The target was the biopolymer transport protein ExbD/TolR from Pleionea mediterranea.

Target sequence: MSPLTKSSKPSGESKSLVIRISTGDLVSLDGRDVAISAIAANVQTWRVKNPESSVVLLTDPGASTSSLVKVADGVRQAGVFDIKISPMQ

Starting minibinder sequence: MSKKLKKKARKVLRKMRRIKEKMERKLEKLKEDDDKTEELKRLLRFLEIMRDQLKREAESSNDEKEFEEFLEHIERKLEQMEKEIEKA

This is the structural model for those sequences.
């Protein structure tokens, strides 16, 4: 009879997913290039591990408003409404 | 947060309200299935995101430099949105 194992449950992570938006519709997610059309799917996948997390949109000075709006909308489609827009220095 | 920065934030909020009203008037003129209708609705949702963040950070900002940069970023985006609205 094996001894009782103690339960190991990781604490909830309060990690934000970082999406960077650059000039020319270039978008990266955690440092990986991602098409704007794939943002919703990628955020949904990330949420599986991080269900209570938020998204930070890092925007370069030259990022177009159209790209930012489309990315933000994709994030909302994935079910994340806690969105922070952070301009790059 | 400094009173100057709070005053700037209120000025930006007023501009957001004016732009929201302009988009709403434009939407009243468009048919439900017009391509511009969906574009304007996306812009309105985005405007709400920016306004909500501005209000949260105005009350609890930890970094005045970052908040000021955010306000300047918002102002540039609002100008771009106004141009998009006027293009029809």
């Amino acid at each position: 009879m094996s001894p009782l194992t103690k339960s190991s449950k990781p604490s909830g992570e309060s990690k934000s997913l970082v999406i960077r938006i650059s000039t020319g519709d270039l978008v990266s997610l955690d440092g990986r290039d991602v098409a704007i059309s794939a943002i919703a799917a990628n955020v949904q996948t990330w949420r599986v591990k991080n269900p209570e997390s938020s998204v930070v949109l890092l925007t370069d000075p030259g990022a177009s408003t159209s790209s930012l709006v489309k990315v933000a909308d994709g994030v909302r489609q994935a079910g994340v409404f806690d969105i922070k827009i952070s301009p790059m220095q | 947060m400094s009173k100057k920065l709070k005053k700037k934030a209120r000025k930006v909020l007023r501009k957001m309200r004016r732009i929201k009203e302009k988009m709403e008037r434009k939407l009243e003129k468009l048919k439900e299935d017009d391509d511009k209708t969906e574009e304007l609705k996306r812009l309105l949702r985005f405007l709400e995101i920016m306004r909500d963040q501005l209000k949260r950070e105005a009350e609890s900002s930890n970094d005045e430099k970052e908040f000021e940069e955010f306000l300047e970023h918002i102002e540039r985006k609002l100008e771009q949105m106004e141009k998009e609205i006027e293009k029809a």

Nothing was measured experimentally; all structures and binding effects are computational predictions.

## Mutant 1

I49L+F70K+K77A was predicted to diminish binding, so the starting sequence remained the working design. On binder helix 2, L49 kept isoleucine's contact with target I83 but lost R76. On helix 3, A77 gave up a hydrogen bond to the target's A63 backbone and most packing against T65 and L68. Either loss could have mattered; position 70 stayed peripheral.

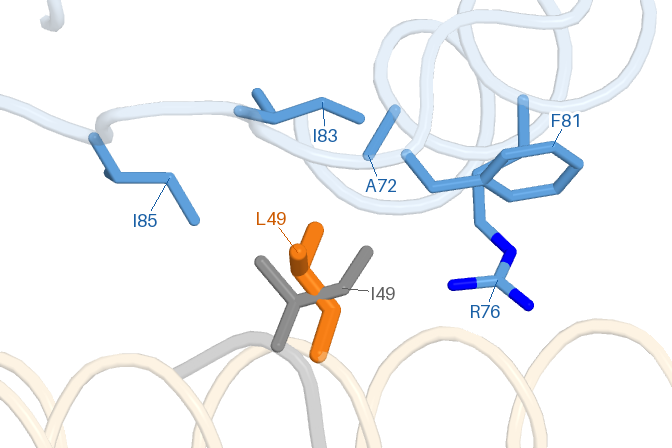
I49L near target R76 and I83, with the old side chain gray, the new one orange and target residues blue. Only one of the repeated predictions is pictured each time, with dashes for its possible hydrogen bonds; only those that persist from model to model count as bonds in the text.

## Mutant 2

R42F+R45F+Q80E was far less likely to bind, by the model. On helix 2, R42 had rested against target V69 and D73, and R45 had formed a salt bridge with D73; on helix 3, Q80 had hydrogen-bonded to target T65. The mutant could not be placed reliably, leaving its contacts unknown.

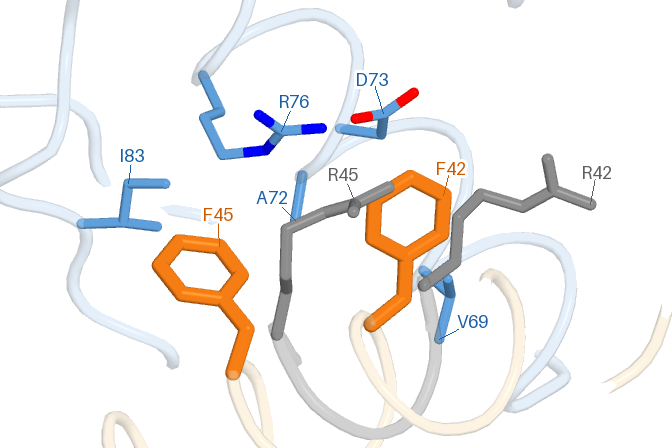
R42F and R45F near target V69, D73 and R76.

## Mutant 3

R42K+I49L+F70A sharply diminished predicted binding. No dependable complex emerged, although both helix 2 mutations were conservative and F70 had only grazed target I85 and P87. Side-chain shape may matter at 42 or 49, or removing the F70 ring may have destabilized the binder.

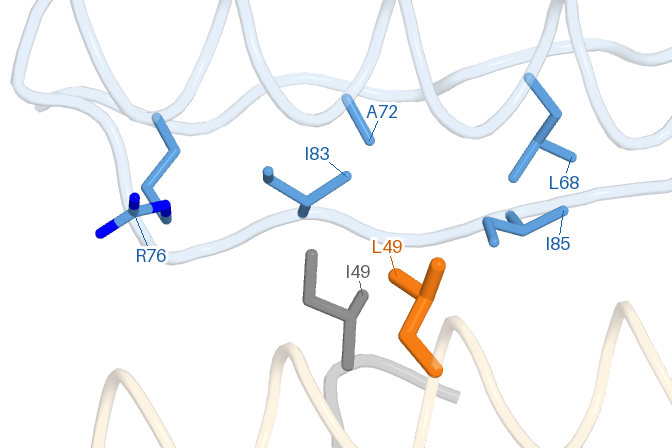
I49L beside target A72, R76, I83 and I85.

## Mutant 4

K4R left predicted binding essentially unchanged and was not kept. Neither side chain at this helix 1 position made steady contact with the target. Elsewhere, binder E38 approached the similarly charged target D73 without evident cost.

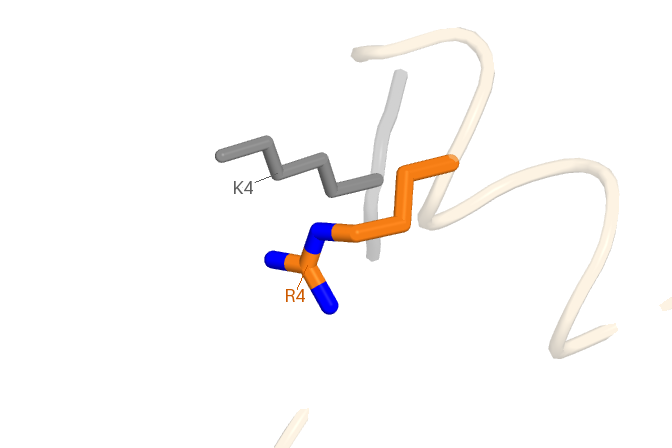
K4R, with no target residue close enough to draw.

## Mutant 5

By the model, R56Y+E57W+E66R was much less likely to bind. Its placement was uncertain, but tryptophan could not have preserved the salt bridge from helix 2 residue E57 to target K84. Binder R56 had only brushed target D82 and I83, and E66 had no steady partner. The individual effects were unresolved.

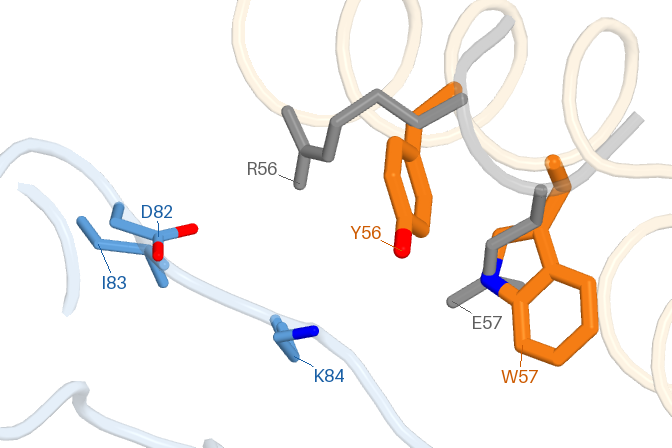
R56Y and E57W near target D82, I83 and K84.

## Mutant 6

Q53R+E66R+E69D was predicted to diminish binding severely. Q53, on helix 2, had lain against target K84 and I85 and hydrogen-bonded to the I85 backbone, whereas binder E66 and E69 had little or no contact. A longer, positive arginine might fit poorly beside target K84, but no reliable structure resulted, and E66R was also present in mutant 5.

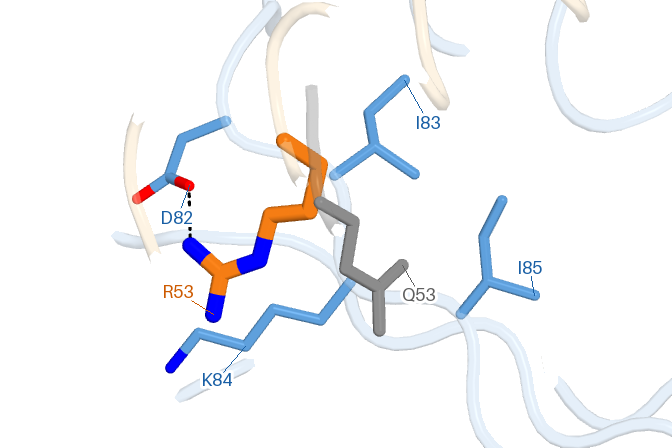
Q53R beside target I83, K84 and I85.

## Mutant 7

With F46E+E69M+Q80F, the design was far less likely to bind, by the model. F46, on helix 2, had covered a nonpolar patch formed by target L68, V69, A72 and I85. Burying a carboxylate there would probably be costly, though Q80F also removed the amide that bonded to target T65. The new contacts could not be determined.

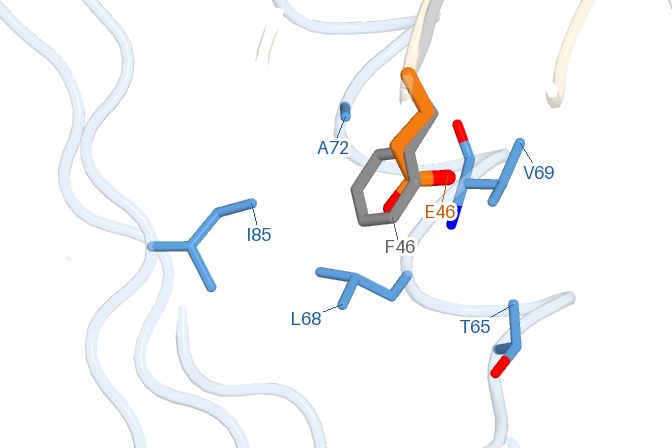
F46E overlaid on the earlier design's pose, near target L68, V69, A72 and I85.

## Mutant 8

R42F alone greatly diminished predicted binding. Arginine had lain across target V69 and D73, while phenylalanine gave no trustworthy pose. This partly acidic site appeared to suit a flexible, positive side chain better than a rigid ring. R42F could therefore account for mutant 2 without its companions.

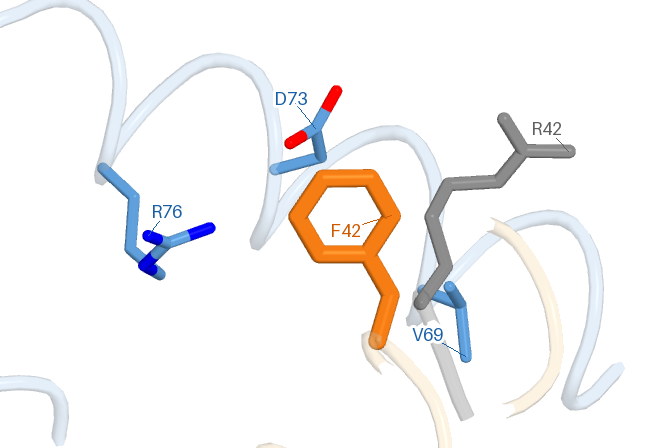
R42F near target V69, D73 and R76.

## Mutant 9

K36S+E69A+H73M was predicted to boost binding and became the working design. On helix 3, H73 had hydrogen-bonded to target T59 and touched P87; methionine gave up the bond but packed against T59, I85 and P87. Broader nonpolar contact with these strand residues plausibly helped, although H73M was not tested alone. Binder S36 made no steady contact, A69 only skimmed target P87, and binder Q80 gained a hydrogen bond to the target's T65 backbone.

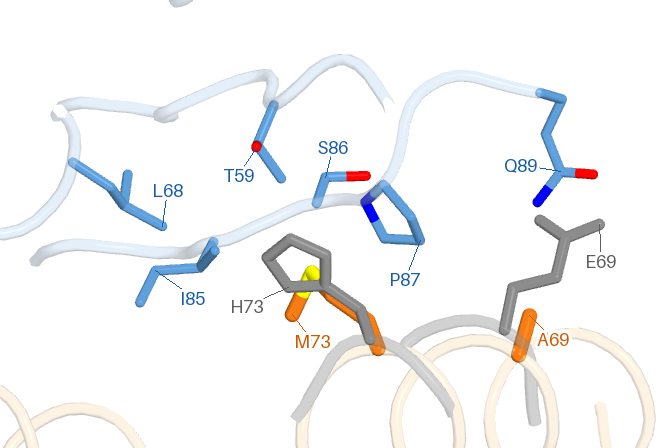
H73M and E69A near target T59, I85, P87 and Q89.

## Mutant 10

E84M made the design more likely to bind, by the model, and was carried forward. Glutamate at this helix 3 position had no steady partner, whereas methionine settled against target T65 and S66. The added packing apparently outweighed the loss of binder Q80's recently gained backbone bond.

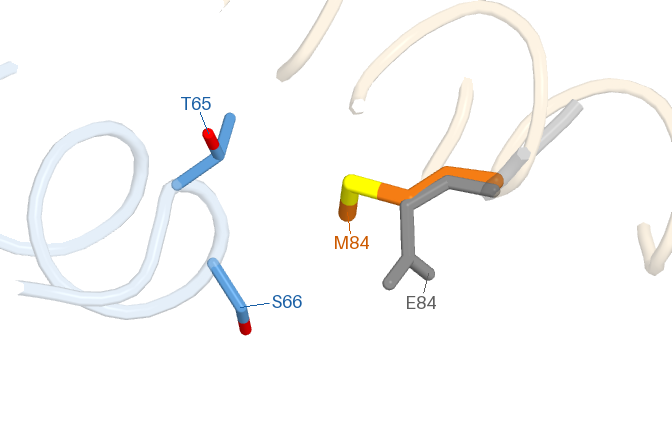
E84M beside target T65 and S66.

## Mutant 11

K3E+E24L+K77N boosted predicted binding, and all three mutations entered the working design. K77 had bonded to the target's A63 backbone and contacted T65 and L68. The shorter N77 packed against and hydrogen-bonded to target T65, while binder Q80 lost its own bond to that residue. This exchange did not clearly explain the gain, and the two helix 1 mutations, which lacked steady target contacts, may have contributed indirectly.

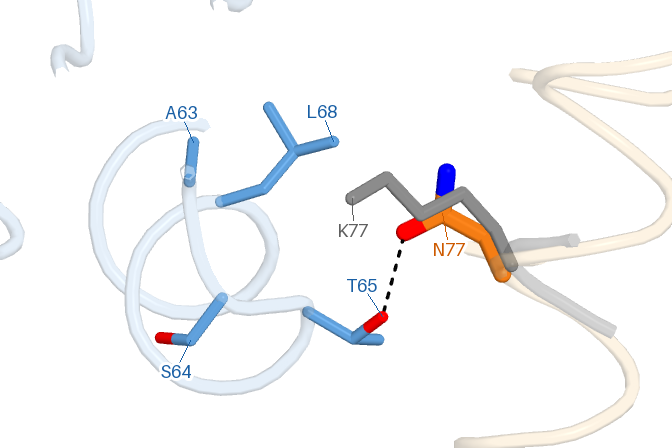
K77N near target A63, T65 and L68.

## Mutant 12

M1L+K8Q+R45A made little difference to predicted binding and was not adopted. Binder positions 1 and 8 lay outside the interface. Alanine at 45 lost the salt bridge to target D73 but touched R76 without arginine's charge repulsion, so the effects may have cancelled. Binder F46 also lost contact with target A72.

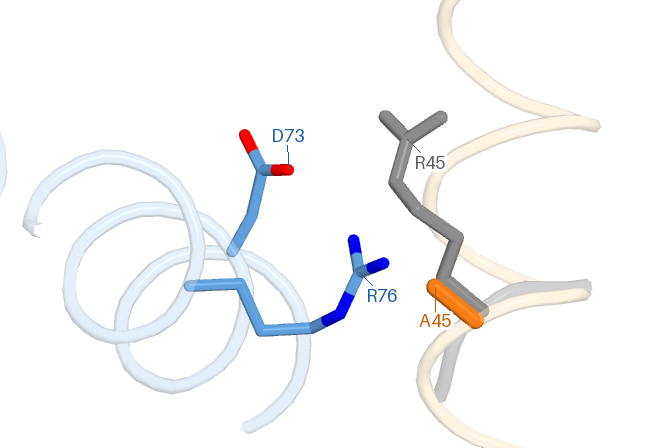
R45A beside target D73 and R76.

## Mutant 13

Q53N+A69E+M73R was less likely to bind, by the model. N53 hydrogen-bonded to the target backbone at both I83 and I85, and E69 had no steady contact. R73 exchanged methionine's packing against target I85 and P87 for hydrogen bonds to T59 and the S86 backbone. Binder R42 and R56 gained salt bridges to target D73 and D82, respectively. These extra polar contacts, which must compete with water, may not have repaid the lost nonpolar packing.

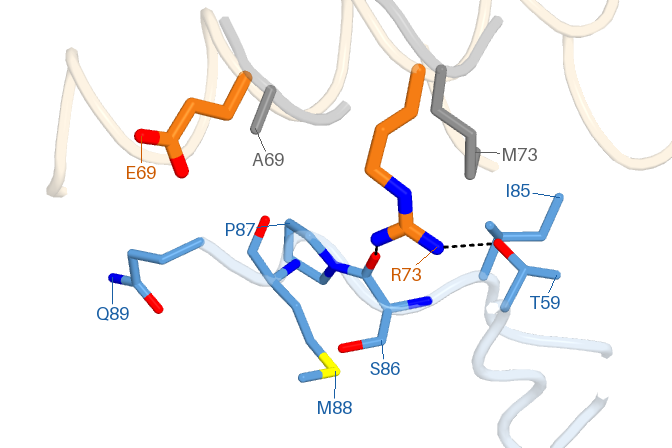
M73R and A69E near target T59, I85, S86 and P87.

## Mutant 14

Predicted binding held steady with L27I+L43I+E57M, and the working design was unchanged. On helix 2, I43 met target V69 as leucine had, while position 27 stayed off the interface. Binder E57 by then only grazed target K84, so little was probably lost when methionine made no steady contact.

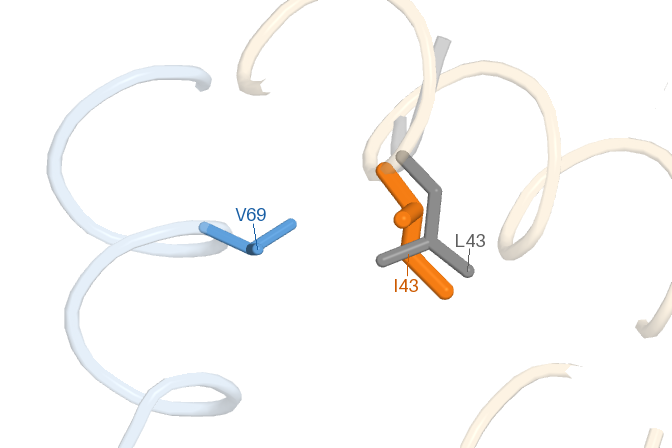
L43I beside target V69.

## Mutant 15

F46Y+I49Q+M84T was predicted to diminish binding greatly. Y46 retained phenylalanine's contacts but brought a hydroxyl to the nonpolar patch. Where I49 had contacted target R76, I83 and I85, the polar Q49 reached only I83, and the short T84 lost methionine's contacts with target T65 and S66. Reduced packing and added polarity were both plausible causes.

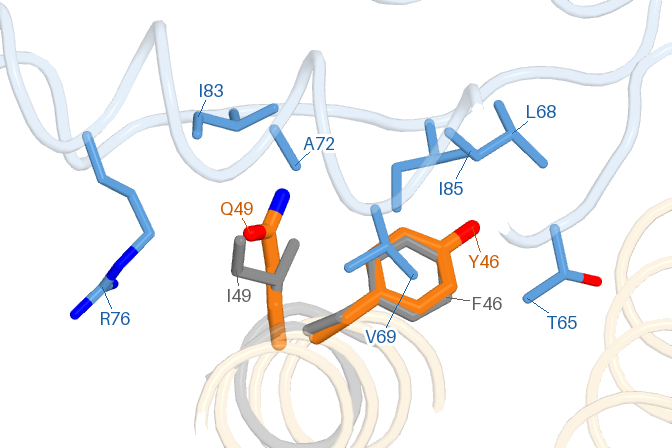
F46Y and I49Q among target L68, V69, A72, R76, I83 and I85.

## Mutant 16

E21R was about as likely to bind as the working design, by the model, and was set aside. The charge reversal fell on helix 1, where neither side chain engaged the target.

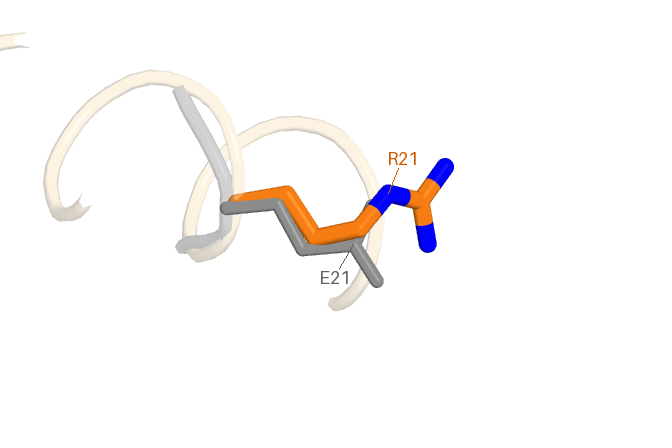
E21R, with no target residue near enough to show.

## Mutant 17

Predicted binding diminished steeply with F46W+M73V+Q80L. No convincing arrangement of the complex was found. Tryptophan may have been too large for the F46 patch, and valine too short to reach target I85 and P87; leucine also replaced a polar group beside target T65.

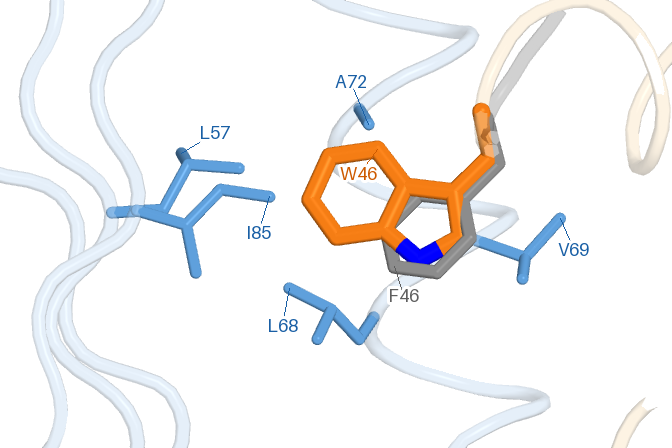
F46W overlaid on the earlier design's pose, near target L68, V69, A72 and I85.

## Mutant 18

The model rated I49E+N77V+Q80I far less likely to bind. Although the new contacts could not be assigned, I49E put a charge at a position that had faced nonpolar target I83 and I85, and the other mutations removed both amides beside target T65. Either polarity mismatch could have contributed.

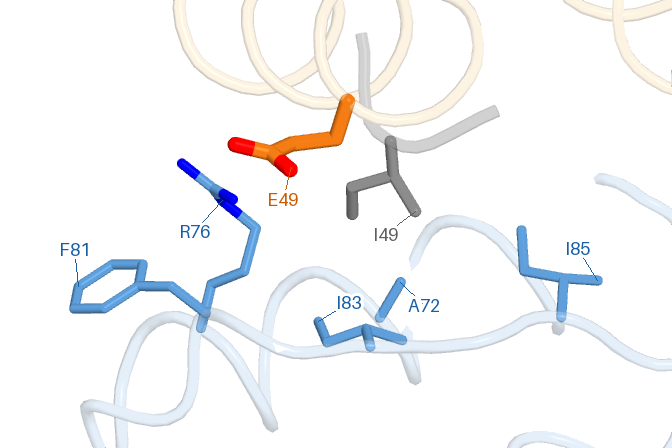
I49E near target R76, I83 and I85.

## Final design

The best design was mutant 11, carrying K3E+E24L+K36S+E69A+H73M+K77N+E84M. By the model, it was far more likely to bind than the starting design, and its interface was predicted with confidence.

Final sequence: MSEKLKKKARKVLRKMRRIKEKMLRKLEKLKEDDDSTEELKRLLRFLEIMRDQLKREAESSNDEKEFEAFLEMIERNLEQMEKMIEKA

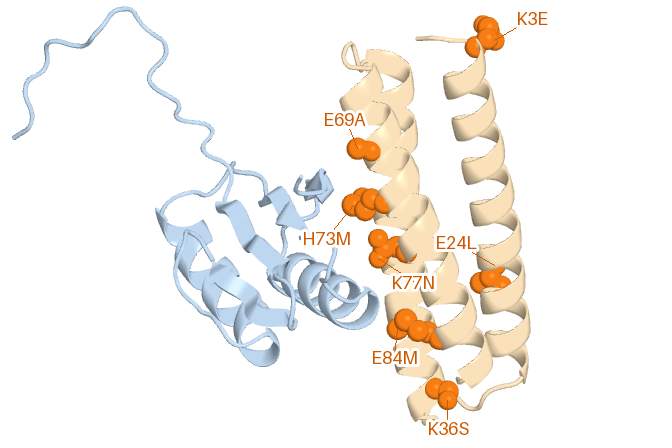
The final complex, with the target pale blue, the binder pale orange and side chains that differ from the start as orange spheres.

The predictions favored a nonpolar center on binder helix 2: phenylalanine at 46 against target L68, V69, A72 and I85, isoleucine at 49 against target R76, I83 and I85, and leucine or isoleucine at 43 against target V69. At its edges, they favored arginine at 42 beside target D73 and glutamine at 53 bonding to the target's I85 backbone. The salt bridge from binder R45 appeared dispensable. On helix 3, they favored methionine at 73 against target I85 and P87, methionine at 84 against target T65 and S66, and amides at 77 and 80 beside target T65.

The clearest change to avoid was phenylalanine at binder position 42. Combined mutations also argued, less directly, against added polarity at 46 or 49, extra bulk at 46, and trading packing at 73 for hydrogen bonds.